Mutating a minibinder against a LysM domain-containing protein

Our target is a LysM domain-containing protein from Bacillota: MKYRMSLLLDKQEIEIPVLPERLEVGSPGQNETVTVLGLGEINILRKKGLREVAFESFLPIYDAPYVTGKVTKPIEIIKALQAHRDEKKPIRLLLYGSDLDINVNMGIEDLRYEERAGEVGDIYYSIKLKEWKPYSALKLMLPNGKDKVVISSAKRSGRPPAVKTHTVVKGDSMWSICKKRYGDGSKYPQLYAKNKAMIDKRNKGTGLPKYTIYAGQVLQL

We start from this minibinder: SERERRRRERKMLEDIMDVLFGTYNQMAFDIDDGAVGPDTEALHKKISHILLAMIEATEKEIEKLN

Structure prediction before any mutation:
């Protein structure tokens, strides 16, 4: 596979027109050094931190042999990146043809850009990215009012459950969920039909087939 | 008996479906977690569509045994 680099903004893929001469990849640790009375300093080993990527390049205004694909105005690319950052949306960094194996959702930590005298139209930029993992689903479970304690108490009122849900975890499939919950894996078309809008929306543009489900999705049973 | 043979064959096909669906969705989890690079992701997408075709074919065989 040919070495190339892309940024995916929702469904829009922006291929990096001039590959950076250097790609800095960080994998910081989360180890913590604390002082404990009677022991002195100790190093508490933690899980790895989020990956970091940084690079610099330029966005040419004119087509040239080193530019891949169609030329996009440099300022439009910068505006798209800023809009994504301002909307608090991650981007996906894709590195093809490299053993670095980078295909990771990232937040834009820093974006700097400049125009240089005598090179009007070209934009030189520096970008810093940090791995992003989904986190917002838990926030939606908290009620906004002062009645969240009442909501918790009401769940044990003795009423029979009307409808059950299933939160997708890694290792699940439509078949395995139906097997576990209905006793019959072959009910997957009915499960799909009940959740069609959510499943199709999540799969749109992914290139993955229609029964694909993802960790964190809440399926109506 | 003929009825018992059909039940055993359906069970075998349903076990195959479990494997097909499990493999099918594991590839999506791997892609979503960033566990594979973009070249491997492209291959996984192609394989996922082959697995869907196998799932659809196996479903048709199960229907013949009802």
């Amino acid at each position: 596979m040919k070495y190339r680099m892309s940024l995916l903004l929702d469904k829009q893929e922006i291929e990096i027109p001039v590959l950076p001469e250097r790609l800095e990849v960080g994998s910081p640790g989360q180890n913590e050094t604390v002082t404990v009375l009677g022991l002195g300093e100790i190093n508490i080993l933690r899980k790895k931190g989020l990956r970091e990527v940084a690079f610099e390049s330029f966005l040419p205004i004119y087509d040239a042999p080193y530019v891949t694909g169609k030329v996009t105005k440099p300022i439009e690319i910068i505006k798209a990146l800023q809009a994504h950052r301002d909307e608090k949306k991650p981007i996906r960094l894709l590195l093809y043809g490299s053993d670095l194996d980078i295909n990771v959702n990232m937040g834009i930590e820093d974006l700097r850009y400049e125009e240089r005298a005598g090179e009007v139209g070209d934009i030189y930029y520096s970008i810093k990215l940090k791995e992003w993992k989904p986190y917002s689903a838990l926030k939606l479970m908290l009620p906004n009012g002062k009645d969240k304690v009442v909501i918790s108490s009401a769940k044990r009122s003795g009423r029979p459950p009307a409808v059950k849900t299933h939160t997708v975890v890694k290792g699940d499939s439509m078949w395995s969920i139906c097997k576990k919950r209905y006793g019959d894996g072959s009910k997957y078309p009915q499960l799909y039909a009940k959740n069609k809008a959510m499943i199709d929306k999540r799969n749109k543009g992914t290139g993955l087939p229609k029964y694909t489900i993802y960790a964190g999705q809440v399926l109506q049973l | 008996s003929e009825r018992e043979r059909r039940r055993r064959e359906r069970k075998m096909l349903e076990d195959i479906m479990d494997v097909l669906f499990g493999t099918y969705n594991q590839m999506a989890f791997d892609i979503d977690d960033g566990a594979v690079g973009p070249d491997t992701e492209a291959l996984h997408k192609k394989i996922s569509h082959i697995l869907l075709a196998m799932i659809e074919a196996t479903e048709k065989e199960i229907e013949k045994l009802n």

Nothing here is measured in an experiment; the structures and the effects on binding are all computed predictions.

Our first trial is E59M. One would expect this variant to bind more tightly than the starting design. On the binder's second helix, E59 only grazes the target's Y188, whereas methionine settles against both Y188 and S186. A flexible, nonpolar side chain presumably suits that aromatic ring better than a carboxylate does. We keep E59M, and the variant becomes the parent, the best design so far, on which we build.

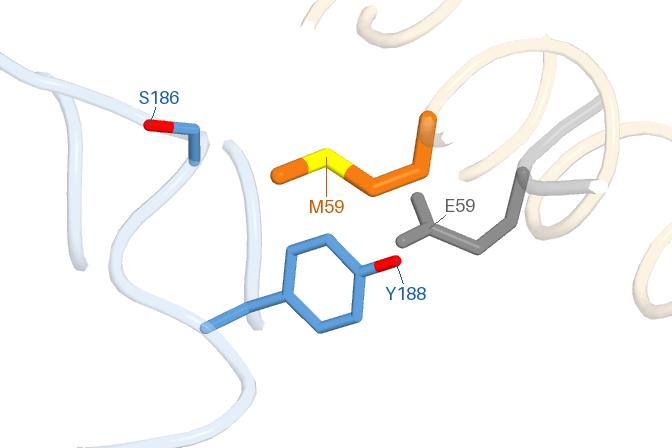
E59M beside target S186 and Y188, with the old side chain in gray, the new one in orange and target residues in blue. Here and below, any dashes link polar atoms that lie close in one sampled model; the text counts only contacts that most of the models share.

Next comes G22W/Y24V/F29D/E56D: probably a better binder, by the prediction. On the first helix, valine at 24 stays against target P209 but gives up the tyrosine's backbone hydrogen bonds to P209 and Y211. Aspartate at 29 only skims the target loops around K170 and Y214 that phenylalanine covered, and the binder's W22 and D56 make marginal contact. Elsewhere, binder N25 loses some packing, while A28 meets target Y214. With so much contact lost, the gain is hard to explain, but all four mutations go forward.

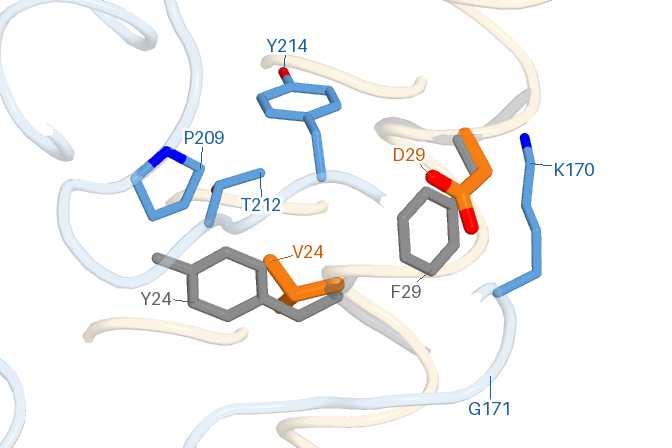
F29D and Y24V near target K170, G171, P209, T212 and Y214, with the old binder overlaid on the new pose.

If we now introduce W22Q/V24H/D32W/H49N, binding is predicted to weaken sharply. Binder Q22 has no lasting contact, H24 adds a hydrogen bond to target T212, and N49 preserves the histidine's contacts. Tryptophan at 32 lies against target R202, T206 and Y214, but cannot form the aspartate's salt bridge to R202. Binder N25 also loses its hydrogen bond to the backbone of target I213. These polar losses may outweigh the added packing, and the parent stays.

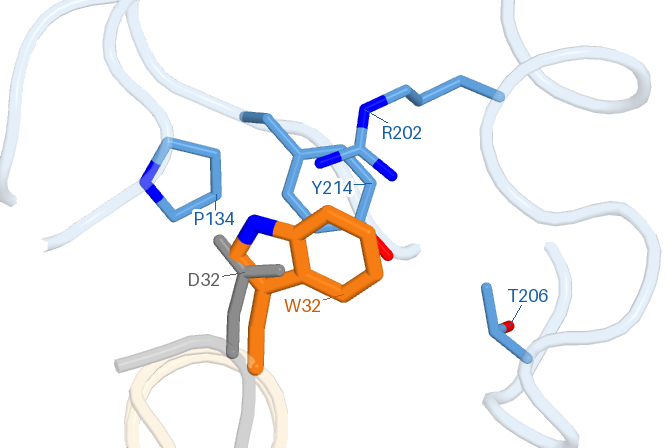
D32W among target P134, R202, T206 and Y214, with the old binder overlaid on the new pose.

Take R10H/I31W/K45L. On this prediction, it would make binding far weaker. In the parent, R10 sits at the fringe of the interface, I31 leans on target L208, and K45 hydrogen-bonds to the backbone of target T206. Leucine's side chain cannot make that bond, and tryptophan might crowd the same loop. The variant cannot be placed reliably on the target, so these remain guesses. We drop it.

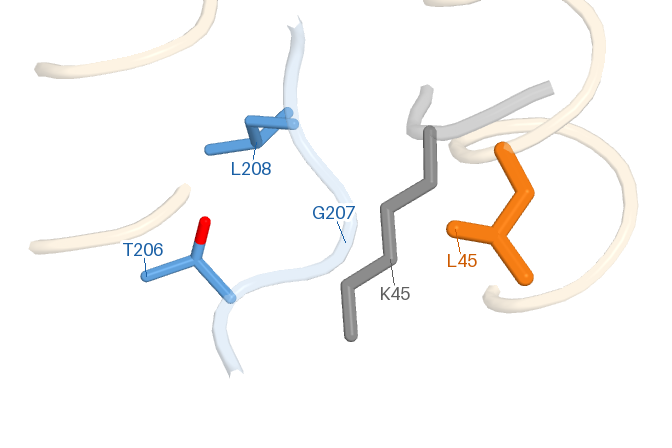
K45L by target T206, G207 and L208, with the variant overlaid on the parent's pose.

One would expect the next variant, R3Y/E14Y/I55A, to bind more weakly than the parent. Binder position 3 has no stable contact either way. Tyrosine at 14 looks attractive: it stays on target W175, removes a negative charge near D184, and hydrogen-bonds to D184 and S186. Alanine at 55, however, loses a light touch on target Y188, and the binder shifts. The contacts offer no clear cause, and we keep none of these mutations.

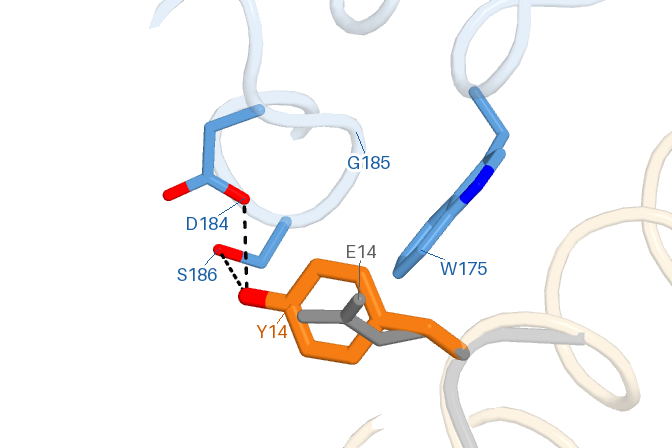
E14Y with target W175, D184, G185 and S186, the old binder overlaid on the new pose.

For F21D/I31L/D32N, the computed verdict is probably a much worse binder. The parent's F21 nestles among target M174, W175, Y188 and Y211, a largely aromatic patch where burying aspartate should be costly. Asparagine at 32 also removes the charge that pairs with target R202, while leucine at 31 seems a milder change. No dependable arrangement of the complex emerges to help separate these effects, and the parent stands.

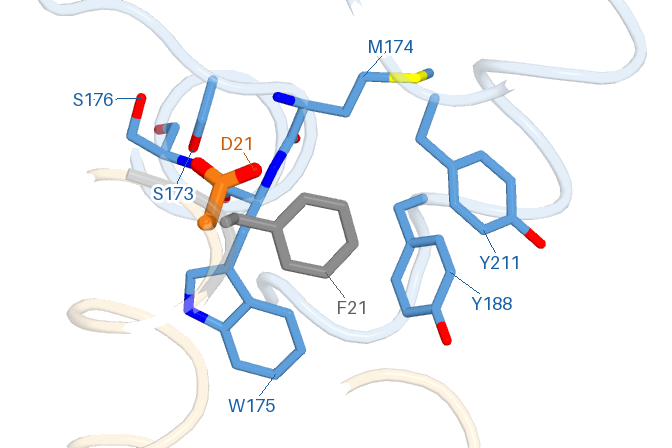
F21D amid target M174, W175, Y188 and Y211, with the variant overlaid on the parent's pose.

If T23E/N25Q/L52S goes into the binder, binding is expected to improve. T23 has no regular partner, but glutamate there forms a salt bridge with R92, on a target strand. The longer glutamine at 25 retains the backbone hydrogen bond to target I213 and adds contact with S173 and T212. Serine at 52 keeps target P209 and lets go of Y211. The binder moves, and its F21 leaves target M174 and Y211. The new charge pair and the longer amide plausibly help, though neither is tested alone. This becomes our parent.

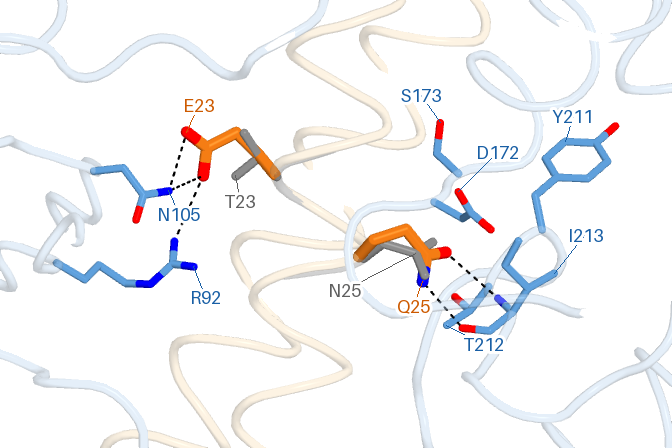
N25Q and T23E with target R92, S173, T212 and I213, the old binder overlaid on the new pose.

Now W22T/Q25F/A35D/M59S, which as modelled would make binding much weaker. In our new parent, W22 rests on target W132 and P134, the loop residue A35 on target K11, and M59 on target S186 and Y188. Threonine and serine offer less surface, and phenylalanine at 25 has no amide to bond with the target backbone. Any of that could matter, but the variant's placement is too uncertain to tell. We set it aside.

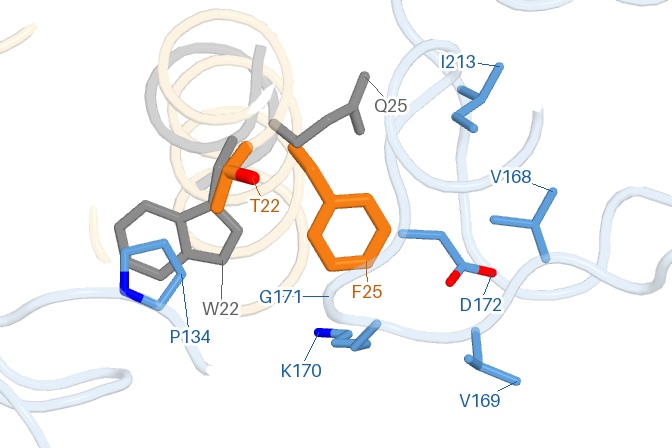
Q25F and W22T near target P134, V168 to D172, and I213, with the variant overlaid on the parent's pose.

With Q25K/H44F/K45L/I55V, one would expect far weaker binding than the parent's. The binder's Q25, H44 and K45 hydrogen-bond to the target's I213 backbone, N103 and T206 backbone, respectively, and each bond disappears. In a shifted pose, K25 lies against target D172 and I213, L45 against target G207 and L208, and F44 finds no partner. Position 55 still just brushes target Y188. Packing seems a poor substitute for these bonds, so the parent remains.

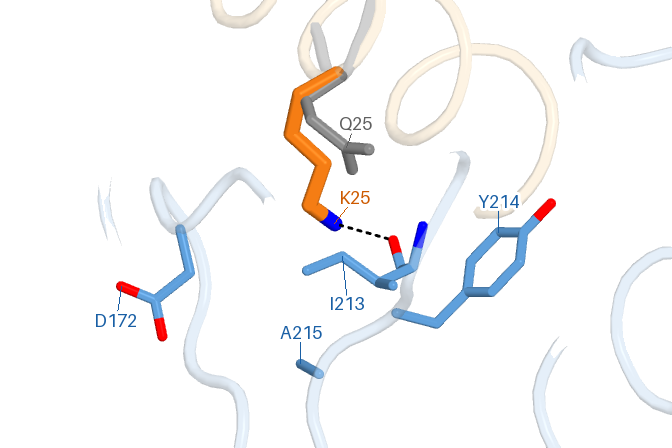
Q25K beside target D172, I213, Y214 and A215, with the old binder overlaid on the new pose.

Here is a single mutation, A28G: probably a worse binder, in the calculation. Alanine lightly touches target L208, T212 and Y214, while glycine retains only the touch on L208. The binder shifts, and its F21 regains target Y211. Glycine tends to destabilize helices, so the missing methyl group may matter to the first helix as well as to the fit. We keep alanine.

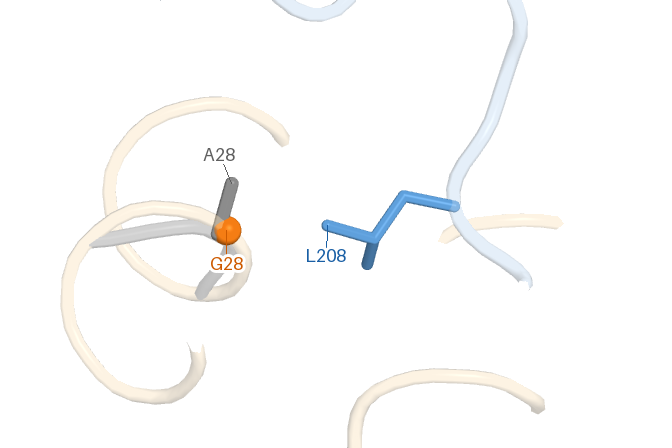
A28G next to target L208, with the old binder overlaid on the new pose.

If we introduce D39Y, predicted binding weakens. At the start of the second helix, aspartate skims target R4 and Y96, and tyrosine instead skims D99. The larger changes are remote. As the pose moves, binder F21 and W22 gain contacts, but Q25 loses target T212, D32 loses target Y214, and K45 loses its bond to target T206. A peripheral residue can apparently affect how the whole binder sits. D39 stays.

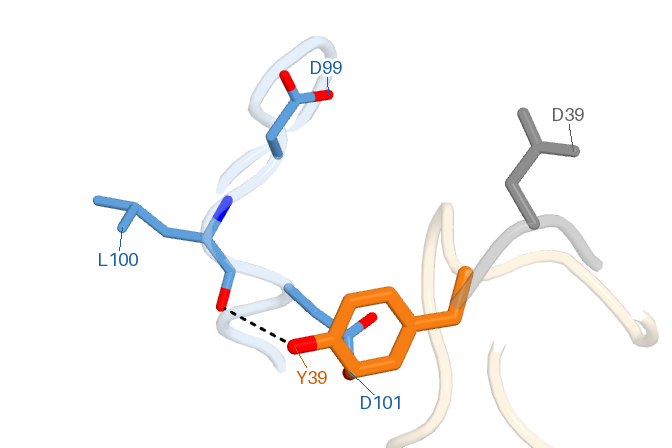
D39Y by target D99, L100 and D101, with the old binder overlaid on the new pose.

On the next prediction, F21L/M27H/D30S would make binding far weaker. Leucine at 21 still meets target W175 and Y188 but no longer S173. The parent's D30 touches target L8 and forms a salt bridge with R92; serine gives up both and, in an altered pose, meets target K47. Position 27 remains marginal. Losing the ring and losing the charge are both reasonable suspects, and nothing is carried forward.

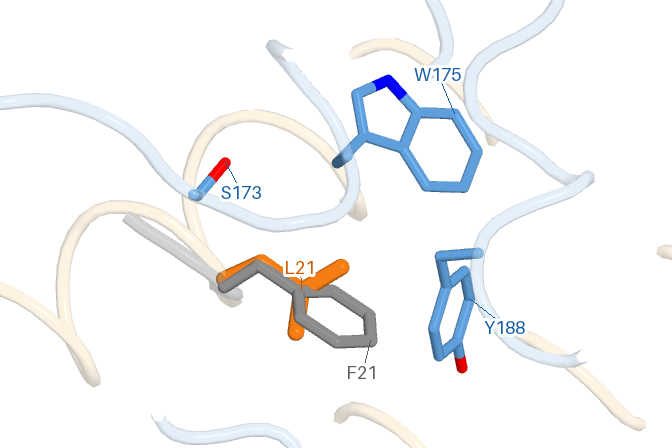
F21L with target S173, W175 and Y188, the old binder overlaid on the new pose.

One would expect E14G/D15L/D39N to bind much more weakly than the parent. Glycine at 14 keeps only a trace of the contact with target W175, and binder positions 15 and 39 lose their faint contacts. The binder resettles, gaining some packing but breaking the salt bridge from its D33 to target K170 and the bond from its K45 to target T206. Glycine may also loosen the helix, although we cannot single it out. The parent is unchanged.

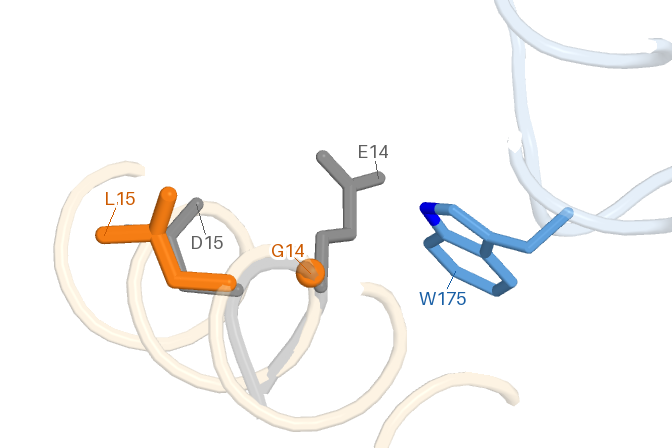
D15L and E14G near target W175, with the old binder overlaid on the new pose.

Then D32F, on its own: probably a far worse binder, says the prediction. At the end of the first helix, aspartate pairs with target R202 and rests against Y214. With phenylalanine there, no trustworthy pose is found. This time we can assign the effect to one position. Tryptophan and asparagine also appear there in much poorer variants, which suggests that the negative charge matters. We retain D32.

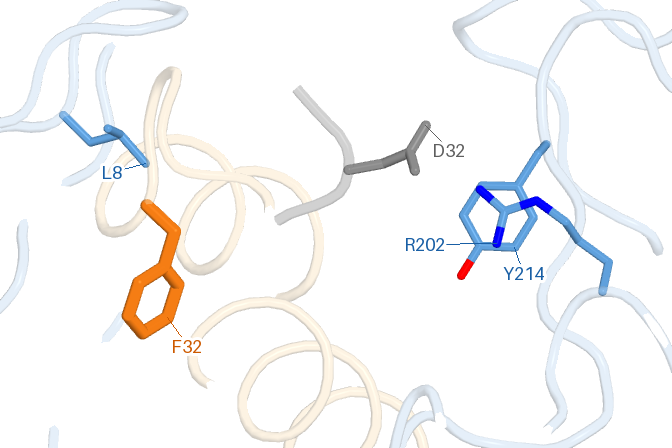
D32F among target L8, R202 and Y214, with the variant overlaid on the parent's pose.

If the binder takes D18E/F21Y/L43T, modelled binding drops steeply. Glutamate at 18 keeps target W175 and the salt bridge to K179, and adds a hydrogen bond to S136. Tyrosine at 21 has the same neighbors as phenylalanine. Threonine at 43 holds target Y96 but loses D101. Burying the tyrosine's hydroxyl could carry a cost, but the contacts do not explain so large a fall. We stay with the parent.

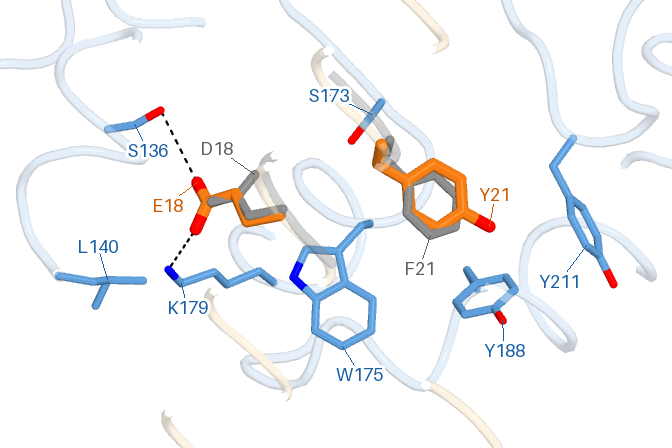
F21Y and D18E with target S136, S173, W175, K179 and Y188.

Consider M17S/D18N/Q25Y/I47V. As computed, it would make binding far weaker. In the parent, M17 lies against target W175 and Y188, D18 pairs with target K179, and I47 scarcely reaches target N103. The mutations remove nonpolar surface and a charge, and put a ring in place of the amide at 25. That may undermine neighboring anchors together, though we have no credible pose to inspect. We discard the variant.

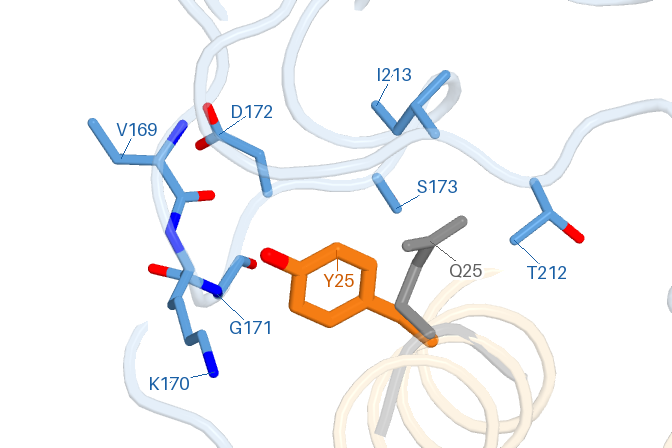
Q25Y near target V169 to S173, T212 and I213, with the variant overlaid on the parent's pose.

One would expect the E14H variant to bind about as tightly as the parent. Histidine keeps the contact with target W175 and removes the negative charge beside D184. That repulsion is therefore perhaps a small burden, or its relief is offset by something we cannot see. With no clear gain, we keep glutamate.

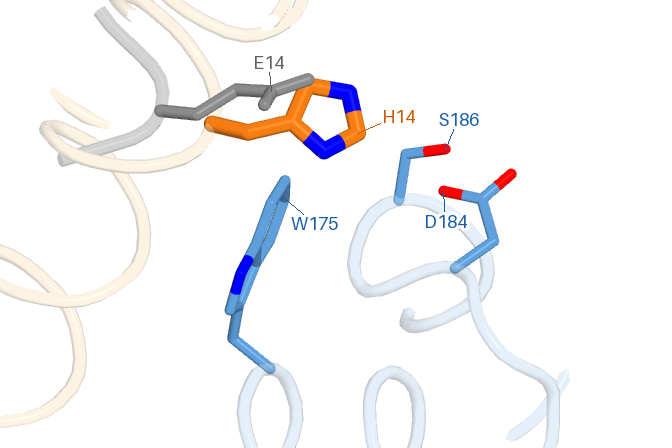
E14H beside target W175, D184 and S186.

The best design overall thus combines E59M, G22W/Y24V/F29D/E56D and T23E/N25Q/L52S. Its interface is modelled with confidence, and it is predicted to bind far better than the starting design.

Here is its sequence: SERERRRRERKMLEDIMDVLFWEVQQMADDIDDGAVGPDTEALHKKISHILSAMIDATMKEIEKLN

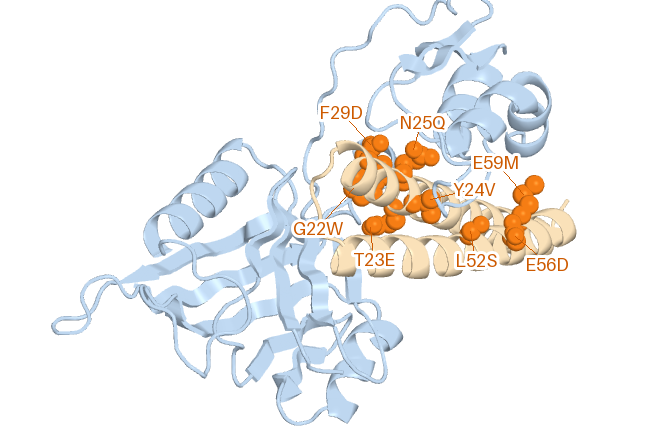
The whole final complex, with the target in pale blue, the binder in pale orange and side chains that differ from the start as orange spheres.

So what does this target want from a binder? The predictions favor nonpolar side chains against its W175 and Y188 patch: methionine at binder position 17, phenylalanine at 21 and methionine at 59, the last supported by a single mutation. At 14, either glutamate or histidine serves to cover target W175. They also favor acidic residues facing the target's basic ones, with binder D18 at K179, E23 and D30 at R92, D33 at K170 and, best supported, D32 at R202.

Along the target loop from T206 to Y214, the favored design offers hydrogen bonds to the backbone from its Q25, K45 and H49, with V24, I31, S48 and S52 fitted alongside. The predictions argue against an aromatic residue at binder position 32, glycine at 28 and tyrosine at 39. More tentatively, since these mutations come in groups, they discourage replacing F21, even with leucine or tyrosine, putting a ring or a lysine at 25, and trading the hydrogen bond of K45 for leucine's nonpolar contact.